A protein surface that mixes charged and greasy groups poses a chemical problem: a binder must cover the nonpolar parts without stripping water from charges it cannot pair. The site here, on a polymerase beta nucleotidyltransferase domain-containing protein from Bacteroidales, was such a surface, with helices and strands presenting acidic, basic and hydrophobic side chains close together. The binder was a nanobody, numbered sequentially along its chain rather than by an antibody scheme. All structures and effects described here were computed, and none was confirmed by experiment.

Target sequence: MPYGLTDIELQKLNEVFAANGRIEKVILYGSRAKGNFKPFSDVDITLVGPSLSREDYHLILQEIDDLLLPYRFDISLYHSLKNPDLIDHIDRRGIEIYRR

Starting nanobody: QVQLVESGGGSVQAGGSLRLSCAASGRTSSLDHMAWFRQAPGKERENVAVINLLRDRTYYAESVKGRFTISRDNAKNTVYLQMNSLKPEDTAVYYCAADSRASGDIDEPERYNYWGQGTQVTVSS

Here is the predicted structure of the unmutated complex.
């Protein structure tokens, strides 16, 4: 179970990402990427795509929520992040889980 | 497939400057980072500098901070390493590397799945 997600759950997520051509990649970070997560740890992901709009973001959130997966997702747009410590963590330790 | 070609190496006196270039070709749109590593005789390959291509964010080894600058041409797939105030300890083969995988830390060689052939930099006292 990579990152505490089943292969089926990862496939469902990747189908949502693939439906939006402006997503270039998706990066997992946080405890699940480091391997020190608990069963209830958030799934921390950031969407890479400089063409992603605010409207794209909200639709993607809704589509992921509609999957009814048993996880709490923390989803961001990579190019909109401002916290330098978070950006450094994603750059250094983030794991690519999807590439267009 | 990504190919990396380094250029700009050579011999210089201590205190001098050199500028290395790394031209990337092929499927470069998938790259996240480009980096310079170096390897002196009898030593392990070590990171010198990294640039995140998504944000142009840069990272440096402590031994080169303030002396070396990594940069890129936004219109081209070329990354540069400007090396100033060179010391004999900077003598090494310098390698360009690129990452299209998100595994490992950005200063570790195993993170990078594309490598150039290397270019020799020799700094004489």

In the starting model, the nanobody's CDR1 lay near the target's Lys25 and Arg99, CDR2 met the region from Tyr78 to Asp91, and CDR3 reached Arg92 and Glu96. Each mutant was made from, and compared with, the best design up to that point, called the working design.

The first mutation, R55L in CDR2, removed an arginine that hydrogen-bonded to the backbone of the target's Tyr78 and Leu81 and leaned on Tyr78 and Ile87. The mutant was predicted to bind more weakly. It could not be placed reliably on the target, perhaps because this interface depended on hydrogen bonds that leucine cannot make.

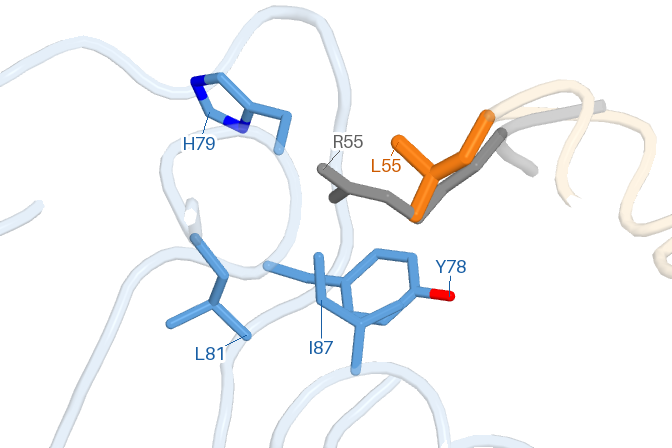
R55L near the target's Tyr78, His79, Leu81 and Ile87, with the old side chain in gray, the new one in orange and target residues in blue. Dashes in these pictures mark polar contacts in a single prediction; only those that persist from model to model count as bonds in the text.

In CDR1, H33F replaced a histidine that only grazed the target's Asp91. This mutation was expected to enhance affinity, and it entered the working design. Phe33 rested against Asp91, suggesting that a slightly larger, less polar ring filled the space better.

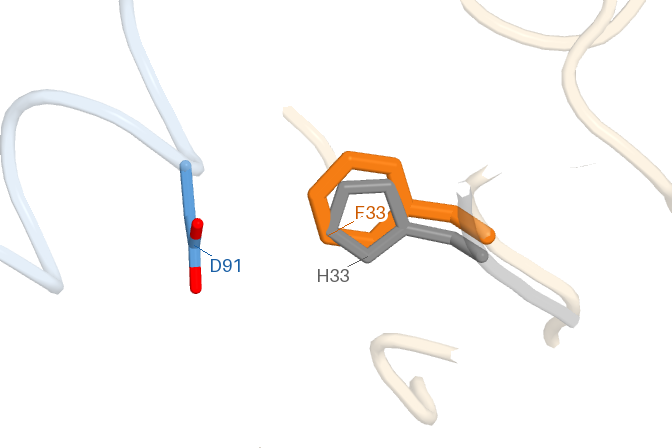
H33F beside the target's Asp91.

F33Y added a hydroxyl to the ring that now lay against the target's Asp91. Weaker binding was predicted, although Tyr33 kept the contact and gained a hydrogen bond to the aspartate. That bond may not have repaid the cost of taking both polar groups out of water.

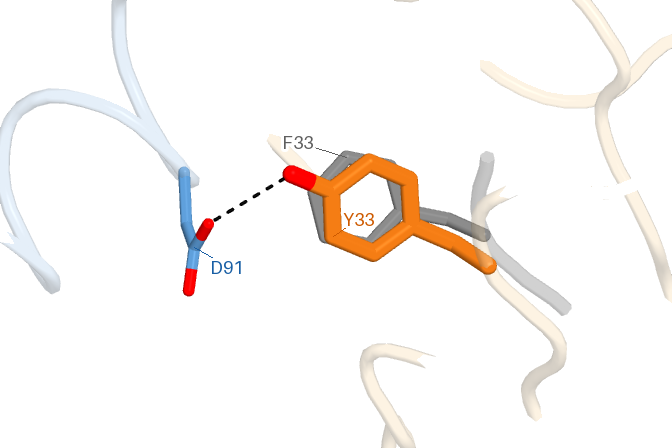
F33Y and the target's Asp91.

F33I exchanged the same ring, still in contact with the target's Asp91, for a beta-branched side chain. It was expected to reduce affinity sharply. No dependable complex emerged, a hint that hydrophobicity alone was not enough here.

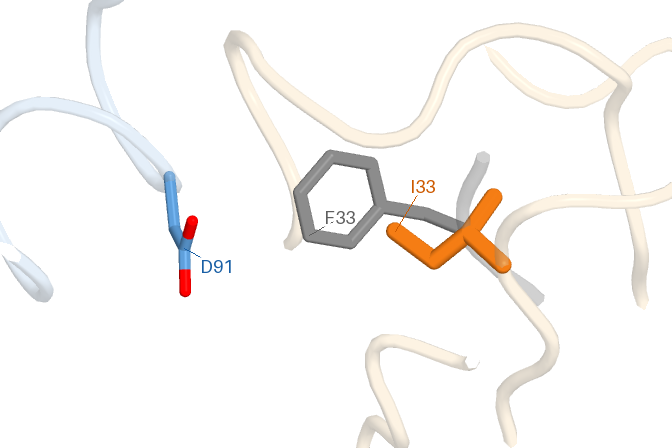
F33I next to the target's Asp91.

With F33L, the phenyl group against the target's Asp91 gave way to a chain that branches one carbon further out. This mutant was predicted to bind far more weakly, and its placement was also uncertain. Taken together, the variants suggested that position 33 needed a flat ring, preferably a nonpolar one, and Phe33 stayed.

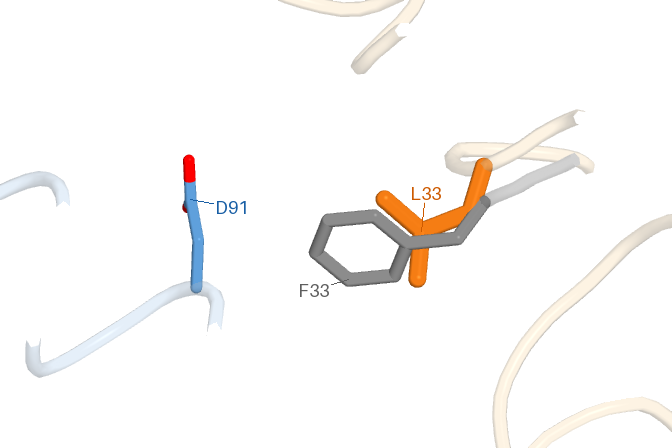
F33L with the target's Asp91.

R101E reversed the charge of a CDR3 arginine that lay against the target's Glu96. A large loss of affinity was expected. The modelled binding mode was unreliable, but repulsion between the new glutamate and Glu96 was a plausible cause.

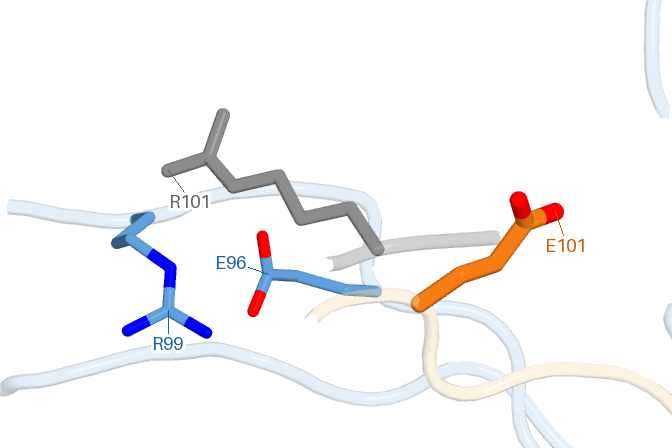
R101E laid onto the earlier design's pose, near the target's Glu96 and Arg99.

Next door, A102W replaced an alanine that had touched the target's Glu96 at the start but had no consistent contact in the working design. The mutant was predicted to bind much more tightly and became the working design. Trp102 spread across the target's Ile27, Tyr78, Ile90, Asp91, Gly94 and Glu96, while the binder's Asp32 no longer sat close to the like-charged Glu96. The indole probably filled a hollow between helix and strands, lined by nonpolar side chains and left open by the glycine.

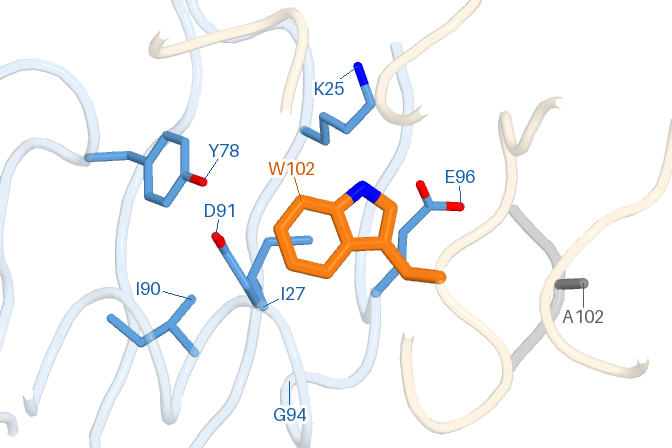
A102W among the target's Ile27, Tyr78, Ile90, Asp91, Gly94 and Glu96, with the old binder laid onto the new pose.

Back in CDR2, L54Q put an amide in place of a leucine that leaned on the target's Tyr78. The mutation was expected to reduce affinity. Gln54 merely brushed the target's Lys25, Val48, Tyr78 and His79, so a snug nonpolar contact seemed to have been traded for loose ones.

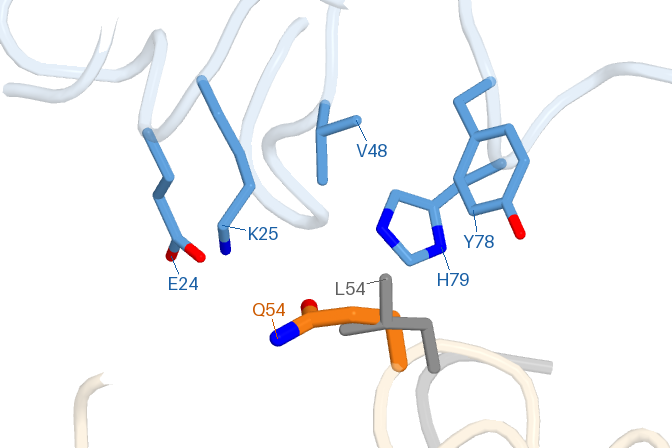
L54Q near the target's Lys25, Val48, Tyr78 and His79.

R57Y altered a CDR2 arginine that lay along the target's Pro84 and Ile87 and formed a salt bridge with Asp88. The prediction was for weaker binding. Of those partners, Tyr57 kept only Ile87. Elsewhere, the binder's Arg55 and Trp102 gained contacts with the target's His79 and Ile95, respectively, but its Asp105 lost a salt bridge to Arg92 and its Asp32 again approached Glu96. The loss of favorable charge pairs probably outweighed the added packing.

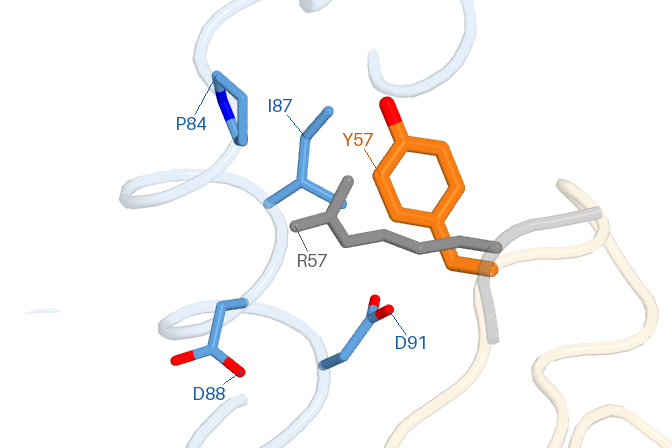
R57Y beside the target's Pro84, Ile87, Asp88 and Asp91.

W102Y substituted a single ring for the indole that spanned the target's Ile27, Tyr78, Ile90, Asp91, Gly94 and Glu96. This mutant was predicted to bind much more weakly. Tyr102 made no lasting contact, and the binder's Arg57 came away from the target's Ile87. Like alanine, tyrosine apparently lacked the breadth to fill the hollow.

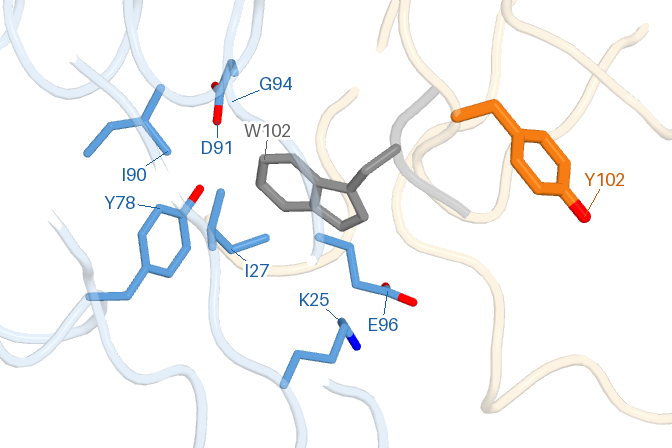
W102Y among the target's Ile27, Tyr78, Ile90, Asp91, Gly94 and Glu96.

R57E placed an acid where arginine had covered the target's Pro84 and Ile87 and paired with Asp88. Affinity was expected to fall steeply. No trustworthy arrangement of the two proteins was found, possibly because a helix bearing Asp88 and Asp91 repelled the glutamate.

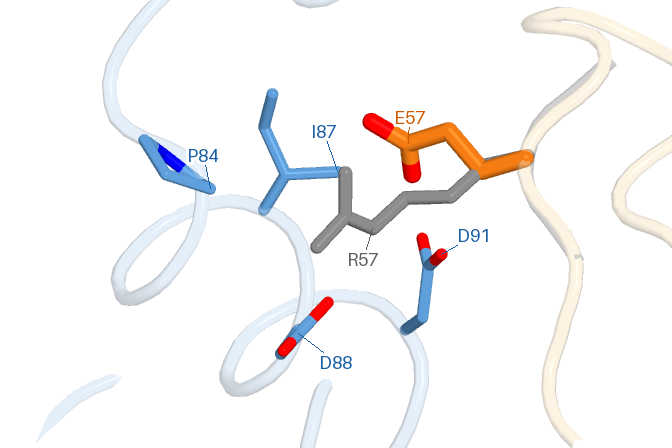
R57E laid onto the earlier design's pose, near the target's Pro84, Ile87, Asp88 and Asp91.

R55L was then made in the design carrying Phe33 and Trp102, where Arg55 still bonded to the backbone of the target's Tyr78 and Leu81 and touched Tyr78 and Ile87. The mutant was predicted to bind more tightly, and Leu55 joined the working design. It nestled against the target's Tyr78, His79 and Ile87. With the interface better anchored elsewhere, nonpolar packing may have become worth more than the hydrogen bonds, though which earlier mutation allowed this was not isolated. The same mutation had thus given opposite predictions in two backgrounds.

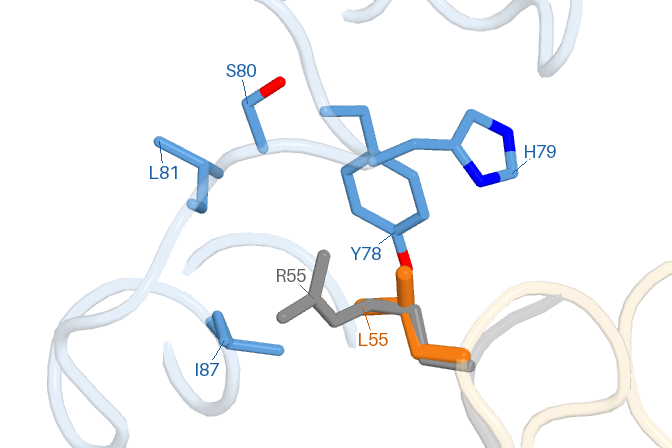
R55L beside the target's Tyr78, His79, Leu81 and Ile87.

In CDR3, R111Y replaced an arginine that hydrogen-bonded to the backbone of the target's Asp91. It was expected to reduce affinity greatly. Tyr111 found no regular partner, and the binder's Leu55 lost the target's His79 and Ile87 while its Asp105 lost packing against Arg92. New contacts appeared, from the binder's Tyr59 to Arg92 and from its Trp102 to Ile95 and the Glu96 backbone. These scattered changes suggested that the arginine had helped set the binder's orientation.

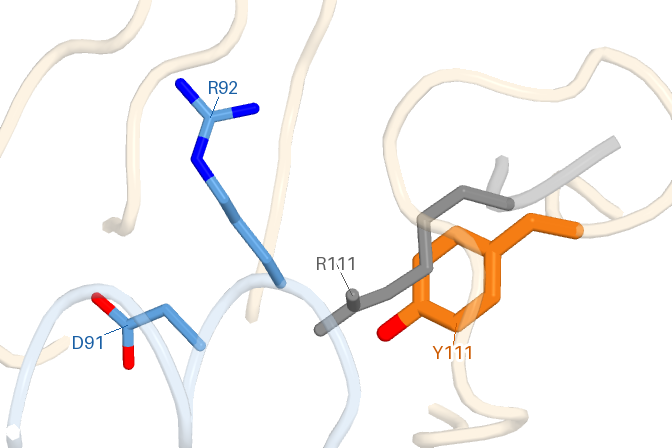
R111Y near the target's Asp91 and Arg92.

N52L removed a CDR2 amide that hydrogen-bonded to both Tyr78 and Asp91 of the target. Much weaker binding was predicted. Leu52 simply lay against Asp91, and the binder's Arg57 took up polar contacts with both former partners. The binder's Tyr59 also reached the target's Arg92, but its Phe33 lost Asp91 and its Leu55 lost His79 and Ile87. Leucine matched asparagine roughly in shape, so the missing hydrogen bonds were the likely source of the disruption.

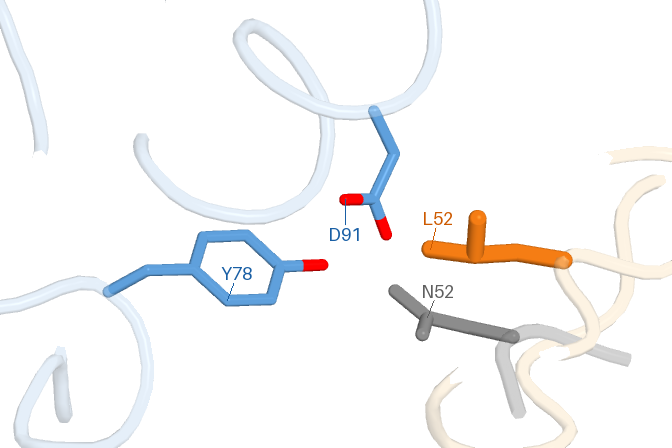
N52L with the target's Tyr78 and Asp91.

R57M put a long, neutral side chain in place of the arginine, which in this working design touched the target's Pro84 and Ile87 without a salt bridge to Asp88. The mutant was predicted to bind far more weakly, and its position on the target was poorly defined. Since tyrosine and glutamate had also fared worse than arginine, a positive charge near the acidic helix probably mattered even without a fixed ion pair.

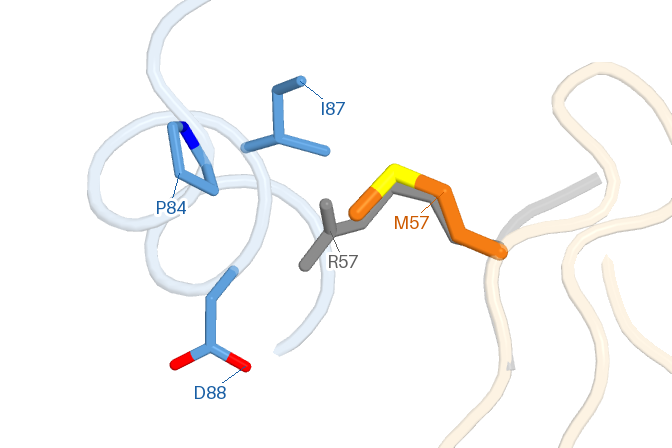
R57M laid onto the earlier design's pose, near the target's Pro84, Ile87 and Asp88.

L54F enlarged the leucine that rested on the target's Tyr78. A large drop in affinity was expected. Yet Phe54 kept Tyr78 and added the target's Val48, and the binder's Asp105 gained a salt bridge with Arg93. The contacts did not explain this result.

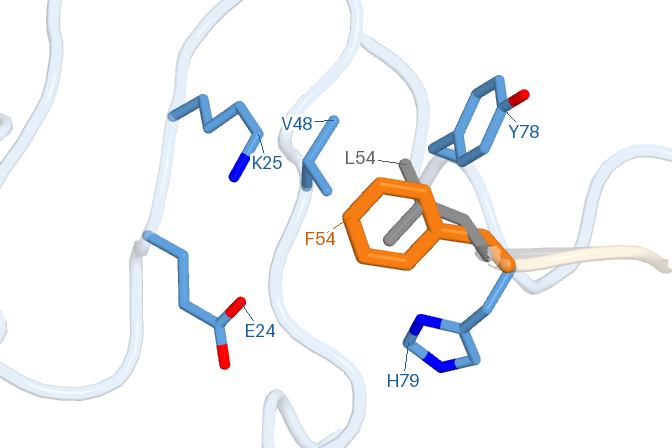
L54F near the target's Lys25, Val48, Tyr78 and His79.

The best design overall carried H33F, R55L and A102W. It was predicted to bind much more tightly than the starting nanobody, with a confidently modelled interface.

Final nanobody: QVQLVESGGGSVQAGGSLRLSCAASGRTSSLDFMAWFRQAPGKERENVAVINLLLDRTYYAESVKGRFTISRDNAKNTVYLQMNSLKPEDTAVYYCAADSRWSGDIDEPERYNYWGQGTQVTVSS

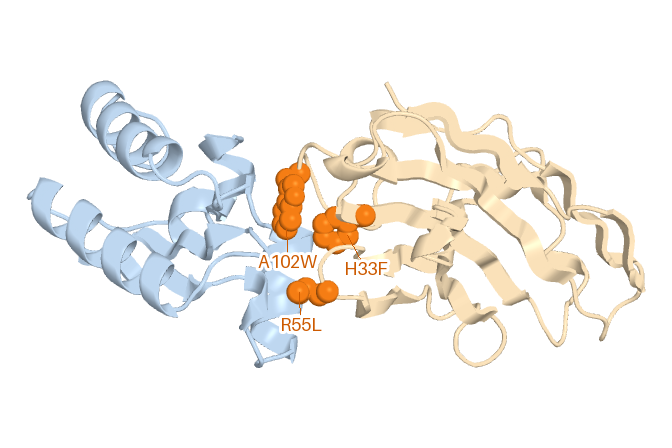
The whole final complex, with the target in pale blue, the binder in pale orange and the side chains that differ from the start as orange spheres.

Against this target, the predictions favored a nonpolar center held in place by polar contacts. The binder's position 102 called for tryptophan, covering the patch around the target's Ile27, Tyr78, Ile90 and Gly94. Position 33 did best with phenylalanine against the target's Asp91. Leucine suited position 54 beside the target's Tyr78, and also position 55 once Phe33 and Trp102 were present.

Around that center, the models preferred the binder's Asn52 bridging the target's Tyr78 and Asp91, its Arg57 by the acidic helix and its Arg111 bonded to the Asp91 backbone. Salt bridges from the binder's Asp32 to the target's Lys25, and from its Asp105 and Asp107 to Arg92, completed the rim, although those positions were never varied. The predictions argued against acids at binder positions 57 and 101, aliphatic chains or tyrosine at 33, a smaller ring at 102, glutamine or phenylalanine at 54, and giving up the polar groups at 52, 57 and 111 for hydrophobic bulk.